# Fitting a helical minibinder to glutathione S-transferase

This site on a hymenopteran glutathione S-transferase poses a mixed chemical problem. Its loops and helices present aromatic and aliphatic side chains close to charged ones, so a binder must cover nonpolar surface without stranding charges away from water or a partner.

Target sequence: MPIDFYYFPVSPPCRMILLLGKAIGVHFNLKTINPLRGDTMKPEFLKINPQHTIPTIDDNGLILWESRVIMQYLVEKYAKNDALYPKDPKKRGIVDQRLYFDVDRLYDNTAKCFFPVFTGKTSTINENALRALEKSCEILNTFLDGIDYVAGENLTIADFSISTTICLLESFDFDIGRYDNVAAWYSRCKAVMEKFGFEEIHAPGKMISEAYHANLAKST

Starting minibinder, 93 residues: GKQELLVKLKHLQIQMDFFKIVTPALYEVLEIKSRAIIKKIKDSGDNSGNSKKIIKLLKKLIKELQKGKKKFEKDASKQMKLIDKAIAVVENM

Co-folded model of the target and the binder:
Amino acid sequence: MPIDFYYFPVSPPCRMILLLGKAIGVHFNLKTINPLRGDTMKPEFLKINPQHTIPTIDDNGLILWESRVIMQYLVEKYAKNDALYPKDPKKRGIVDQRLYFDVDRLYDNTAKCFFPVFTGKTSTINENALRALEKSCEILNTFLDGIDYVAGENLTIADFSISTTICLLESFDFDIGRYDNVAAWYSRCKAVMEKFGFEEIHAPGKMISEAYHANLAKST
Amino acid sequence: GKQELLVKLKHLQIQMDFFKIVTPALYEVLEIKSRAIIKKIKDSGDNSGNSKKIIKLLKKLIKELQKGKKKFEKDASKQMKLIDKAIAVVENM
């Protein structure tokens, strides 16, 4: 039976799951949840996920959320081999470390910096959050020194996670080109992932960019 | 099939939801910039007939922008009802 996937096509955490699903051949029964209409707070969804977040999957009775955890699960259960989430403890330790870096530093600081403008709470950027984001990008640039992908020589779910966060930064006109290793790696990810529908899956991010720019322009 | 059509209609609905949010913000930007130009003319001390005419036209523009924003919000509600009805039809198939 296909996996039920509660998602919002604009949401970056949902988009990384769509991308991974294409890469490993998982078919989703798409259940569209629209946070703009309060769908995550409806009783029928709260029964499924009391944290009221998307992405959420239901794999024949296993309900799971947190996009990076969902990626770990999907590769472990459904991928033909372990290339995207290696079982070797040394390699897996690095992949997991990069996933937590994305959650705790890169994605979190992106959100703190830009989401207040994107959602219309403010028309100005939080400068402390911007400095923290810039530090996170410097660290990512260091991770990529001398290697092709964020966790080593081969593509992993960490690249799916972090490349989606970089795509989100582009929606906010953040200049990734300042970080030579990040820019080169991101171009490599786009090329490698195009066969998984990278451009099509990330296209809805244009709506994030439009809302952000409309609200940002109110202060200028 | 039914499921594919439903996905496409819900995606259109999402696009319409974003359009409803963004468009009023753009009207607000134009109003803010119009008011800023009026303030700059007044702060410059230019009391020429041409400057007074420009201020009068910009005040009229602001009123038209406010009317446009209000009309858009009213029209968008009607548009949203139509896509909501279309989705309901598919859901009952």

Everything said here about binding, structures and outcomes alike, was computed rather than measured. Each round mutated the baseline, meaning the best binder design up to that point.

## Round 1: V29A

V29A strengthened the modelled interaction and entered the baseline. In the binder's first helix, Ala29 lay against target Ala217 and Lys218, just as valine had. Since the partners were unchanged, the smaller side chain may simply have fitted a tight space more comfortably.

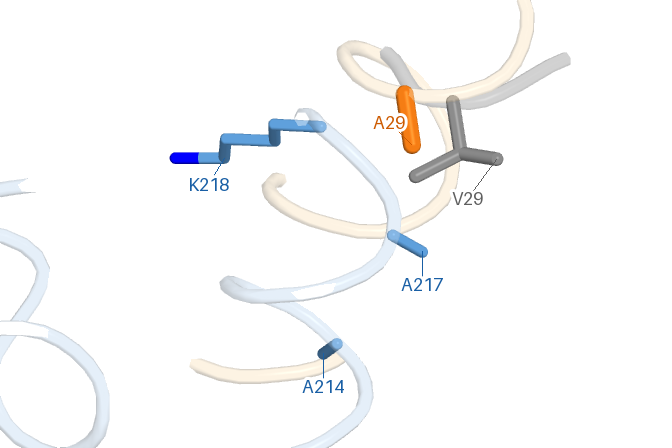
V29A, with the old side chain in gray, the new one in orange, and target Ala214, Ala217 and Lys218 in blue. These views use one predicted model apiece and draw its polar contacts as dashes; the description keeps to bonds found in a majority of the models.

## Round 2: A29W

With A29W, the modelled interaction became far weaker, and the baseline stood. Alanine had nestled against target Ala217 and Lys218, whereas the tryptophan variant could not be placed reliably. An indole ring was probably too bulky there.

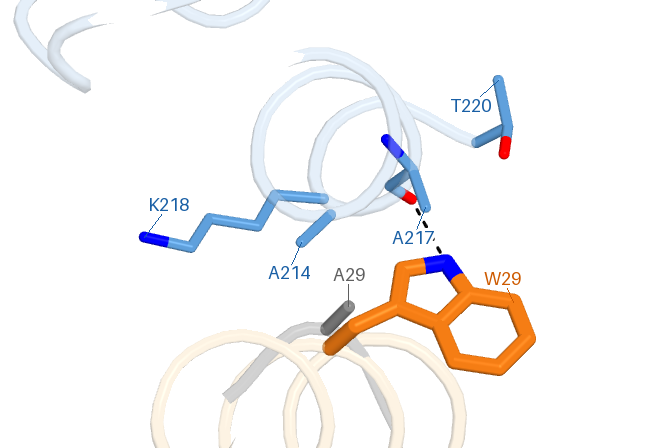
A29W beside target Ala214, Ala217, Lys218 and Thr220.

## Round 3: Q13I/A29L

Q13I/A29L greatly weakened the modelled interaction and was dropped. Binder Gln13 had rested on target Arg37, and Ala29 on target Ala217 and Lys218, but the variant had no dependable predicted arrangement. Crowding by leucine was plausible, although isoleucine beside the charged arginine could also have contributed.

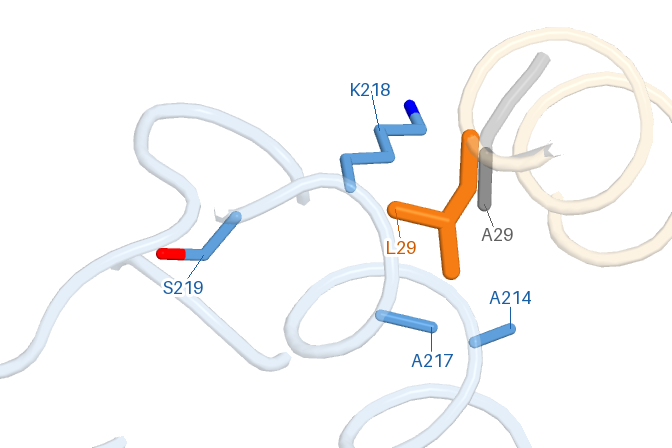
A29L, laid onto the earlier design's pose, with target Ala214, Ala217, Lys218 and Ser219.

## Round 4: V22F/A29S

The modelled interaction weakened with V22F/A29S, so neither mutation was kept. Binder Val22 had contacted target Glu210 and Ala211, and the variant's placement was uncertain. Phenylalanine may have been too large, or serine's hydroxyl poorly suited to the spot beside target Ala217.

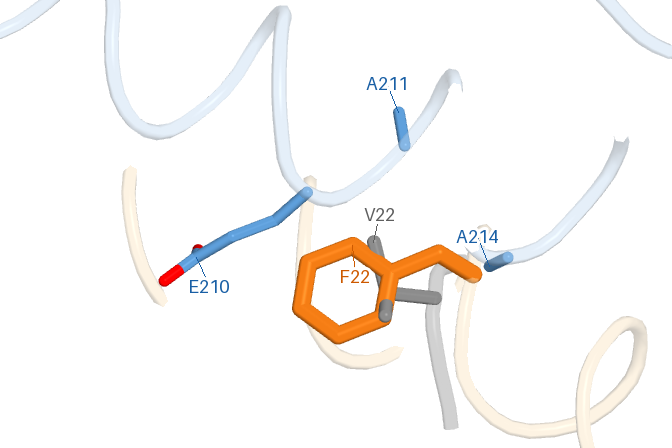
V22F near target Glu210, Ala211 and Ala214.

## Round 5: K33Q/M80I

K33Q/M80I gave a stronger modelled interaction and became the baseline. Binder position 33 only grazed target Ala217 and Thr220 before and after, while position 80, in the second helix, remained at the fringe of target Arg37. These contacts did not explain the gain.

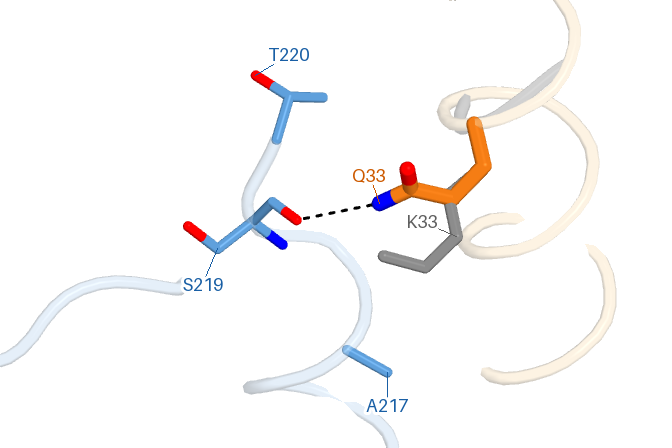
K33Q near target Ala217, Ser219 and Thr220.

## Round 6: Q13D/F18W

Q13D/F18W left the modelled interaction much weaker and was discarded. Binder Asp13 turned a packing contact with target Arg37 into a salt bridge. Binder Phe18 had sat among target Phe8, Val10, Leu36, Met207 and Ala211, and tryptophan also reached target Phe118 and Ile208. However, binder Ile14 lost target Met207, suggesting that the larger ring disturbed neighbouring packing.

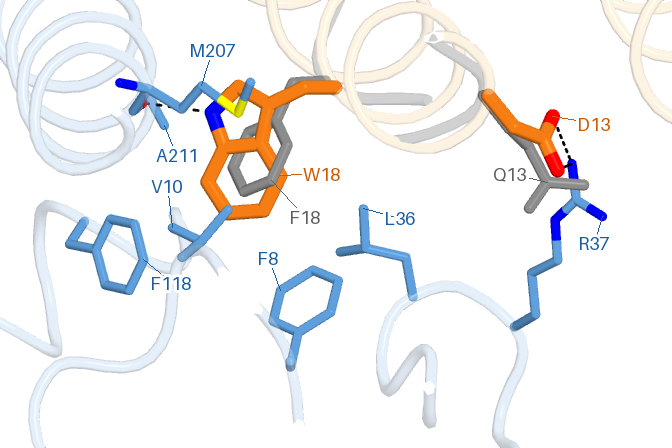
Q13D/F18W among target Phe8, Val10, Leu36, Arg37, Phe118, Met207 and Ala211.

## Round 7: Q15I/Q33H

After Q15I/Q33H, the modelled interaction was far weaker, leaving the baseline in place. Binder Ile15 kept glutamine's contact with target Met207. Binder His33 replaced a marginal contact with a hydrogen bond to the target's Ala217 backbone and packing against its Thr220. Nothing in these contacts accounted for the loss.

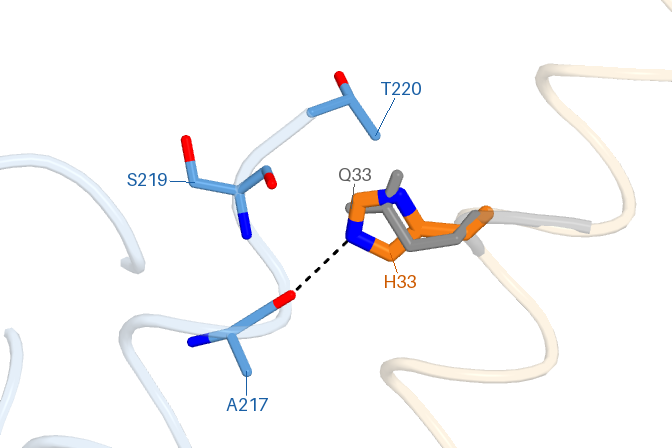
Q33H beside target Ala217, Ser219 and Thr220.

## Round 8: L26I/I32W

L26I/I32W weakened the modelled interaction and was set aside. Binder Ile26 scarcely reached target Ala214, which leucine had covered, perhaps because isoleucine branches nearer the backbone. Binder position 32 exchanged target Lys218 for Ser219 and Thr220. Either change could have been costly.

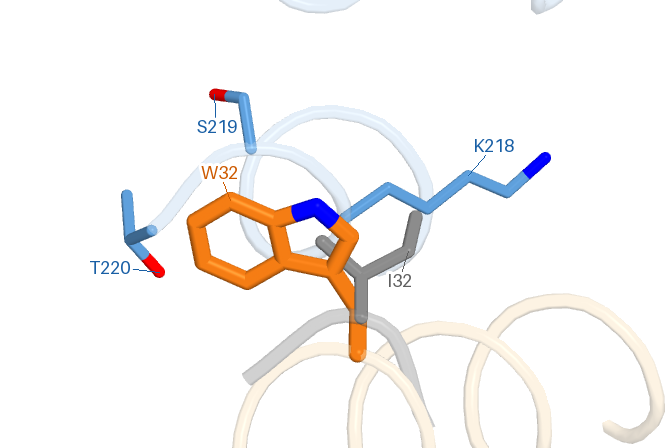
I32W with target Lys218, Ser219 and Thr220.

## Round 9: H11Y/M16A

The modelled interaction grew stronger with H11Y/M16A, and both mutations were carried forward. Binder His11 had no consistent partner in the baseline, whereas Tyr11 lay against target Pro9, Pro204 and Met207. Aromatic rings pack well on proline and methionine, making tyrosine the likelier contributor. Binder position 16 made no lasting target contact in either form, but its effect was not isolated.

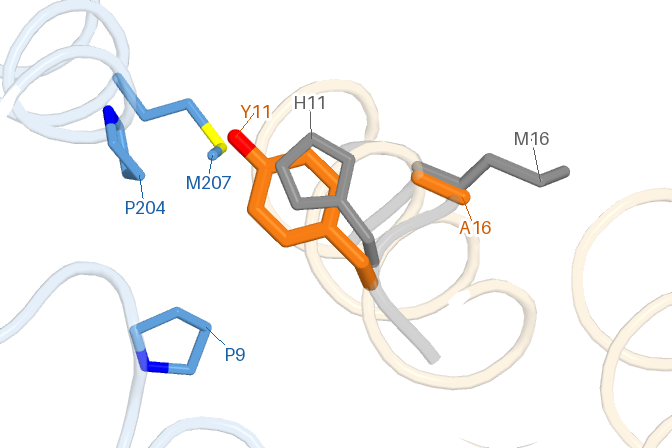
H11Y/M16A with target Pro9, Pro204 and Met207.

## Round 10: A25N

A25N left the modelled interaction essentially unchanged and was not adopted. Binder Asn25 retained alanine's contact with target Ala214, leaned on target Lys218, and hydrogen-bonded to that lysine and target Asn215. The cost of stripping water from these polar groups may have cancelled the benefit.

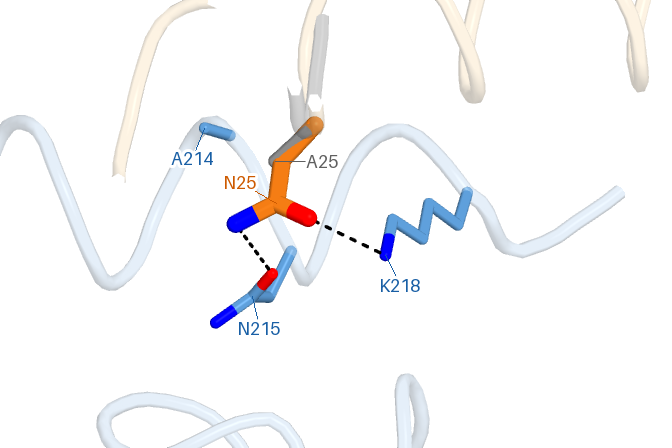
A25N beside target Ala214, Asn215 and Lys218.

## Round 11: P24S/L26Y

P24S/L26Y made the modelled interaction far stronger and formed the new baseline. Binder Tyr26 extended leucine's coverage of target Ala214 to Ala217, and binder Ala36 gained contact with target Thr220. Neither proline nor serine at binder position 24 steadily touched the target, but replacing proline restores a backbone hydrogen-bond donor and may have regularized the helix. Broader packing and better helix geometry could both have helped.

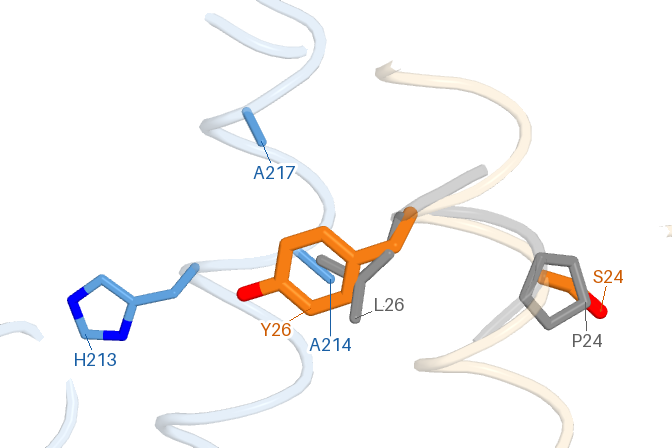
P24S/L26Y with target His213, Ala214 and Ala217.

## Round 12: D17N/E28A

D17N/E28A sharply weakened the modelled interaction and was rejected. Binder Asn17 kept the hydrogen bond to target Asn34 but lost aspartate's salt bridge to target Arg37. Binder Ala28 gave up glutamate's salt bridge and most of its packing with target Lys218. Farther away, binder Val7 and Ala36 lost their contacts, and Gln33 traded a hydrogen bond for packing. Removing both charge pairs probably loosened the helix, though their separate contributions were unresolved.

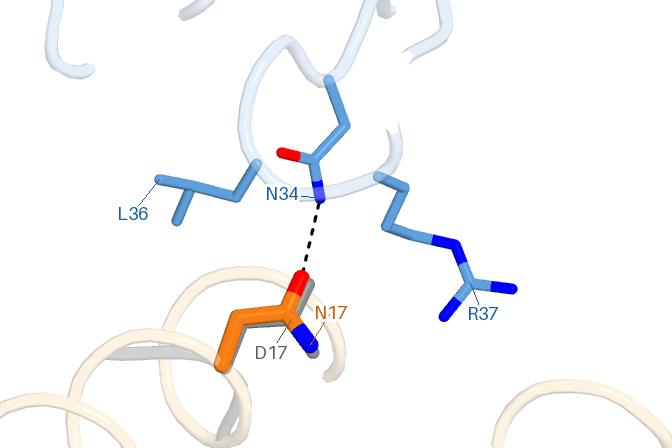
D17N beside target Asn34, Leu36 and Arg37.

## Round 13: A29I/I32Q

A29I/I32Q produced a much weaker modelled interaction, so the baseline held. Binder Ile29 still met target Ala217 and Lys218, but Gln32 largely lost isoleucine's contact with that lysine. Binder Ala25 lost target Ala214, while binder Tyr26 and Gln33 lost their respective packing and hydrogen bond with target Ala217. Extra bulk at position 29 may have wedged the helices apart.

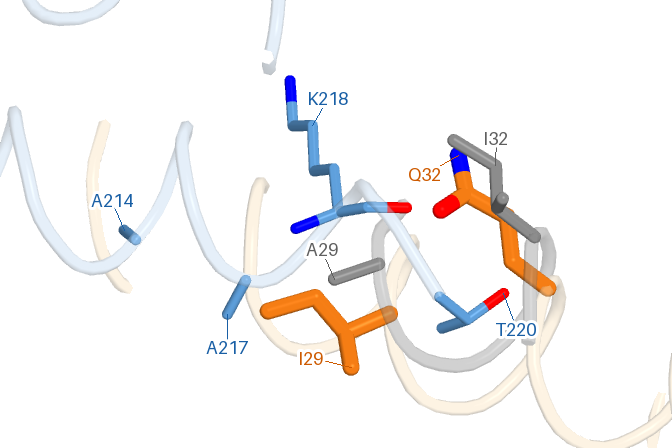
A29I/I32Q with target Ala214, Ala217, Lys218 and Thr220.

## Round 14: V22R

With V22R, the modelled interaction weakened, and valine stayed. Binder Arg22 formed a salt bridge with target Glu210 but abandoned valine's contact with target Ala211, while binder Phe18 gained target Phe118. The new contacts apparently did not repay the loss of compact nonpolar packing.

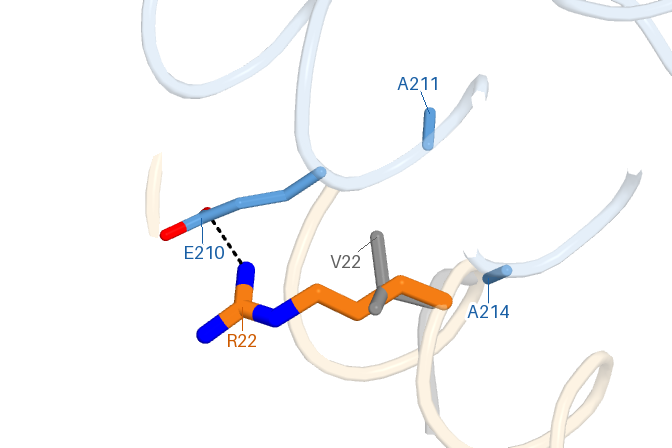
V22R near target Glu210, Ala211 and Ala214.

## Round 15: Q3H/Q13D

Q3H/Q13D made little difference to the modelled interaction and was not retained. Binder His3 rested against target Asn29 and Leu30, replacing glutamine's hydrogen bond to that asparagine. Binder Asp13 again paired with target Arg37. Its tolerance here suggested that tryptophan was the main liability in round 6, although opposing effects could have cancelled in this pair.

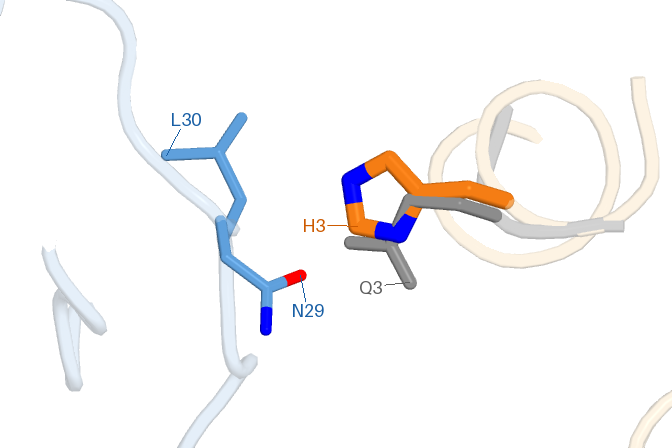
Q3H beside target Asn29 and Leu30.

## The final design and what the target wants

The best design came from round 11 and carried H11Y/M16A/P24S/L26Y/V29A/K33Q/M80I. Its modelled interaction was far stronger than the starting design's, and its interface was predicted with confidence.

Final sequence: GKQELLVKLKYLQIQADFFKIVTSAYYEALEIQSRAIIKKIKDSGDNSGNSKKIIKLLKKLIKELQKGKKKFEKDASKQIKLIDKAIAVVENM

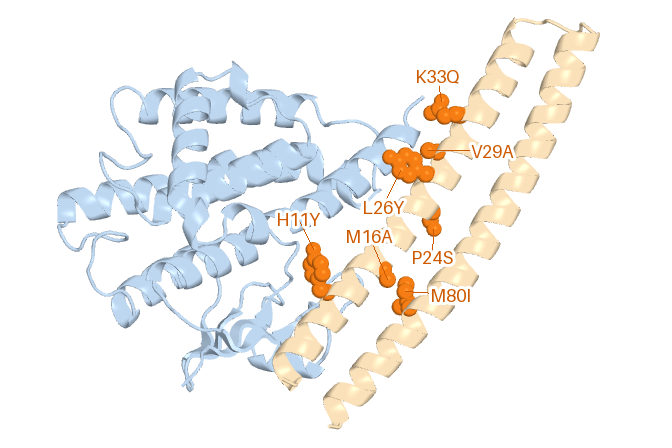
The final complex, with the target pale blue, the binder pale orange, and side chains that differ from the start as orange spheres.

The predictions favored a long first helix with a nonpolar centre: binder Tyr11, Ile14, Phe18 and Ile21 covered the target patch around Phe8, Pro9, Leu36 and Met207. Along the target's helix from Glu210 to Lys218, they favored compact Val22, aromatic Tyr26, tiny Ala29 and aliphatic Ile32 on the binder, with serine replacing proline at position 24. Acidic binder residues met the target's positive charges, Asp17 and Asp84 pairing with Arg37, and Glu28 with Lys218. Many of these preferences rested on paired mutations or contacts alone.

The predictions disfavored variants with larger side chains at binder positions 18, 22 or 29, and the joint removal of the acids at 17 and 28. Added hydrogen bonds or salt bridges did not reliably strengthen the modelled interaction, which seemed to depend more on a close fit along the helix.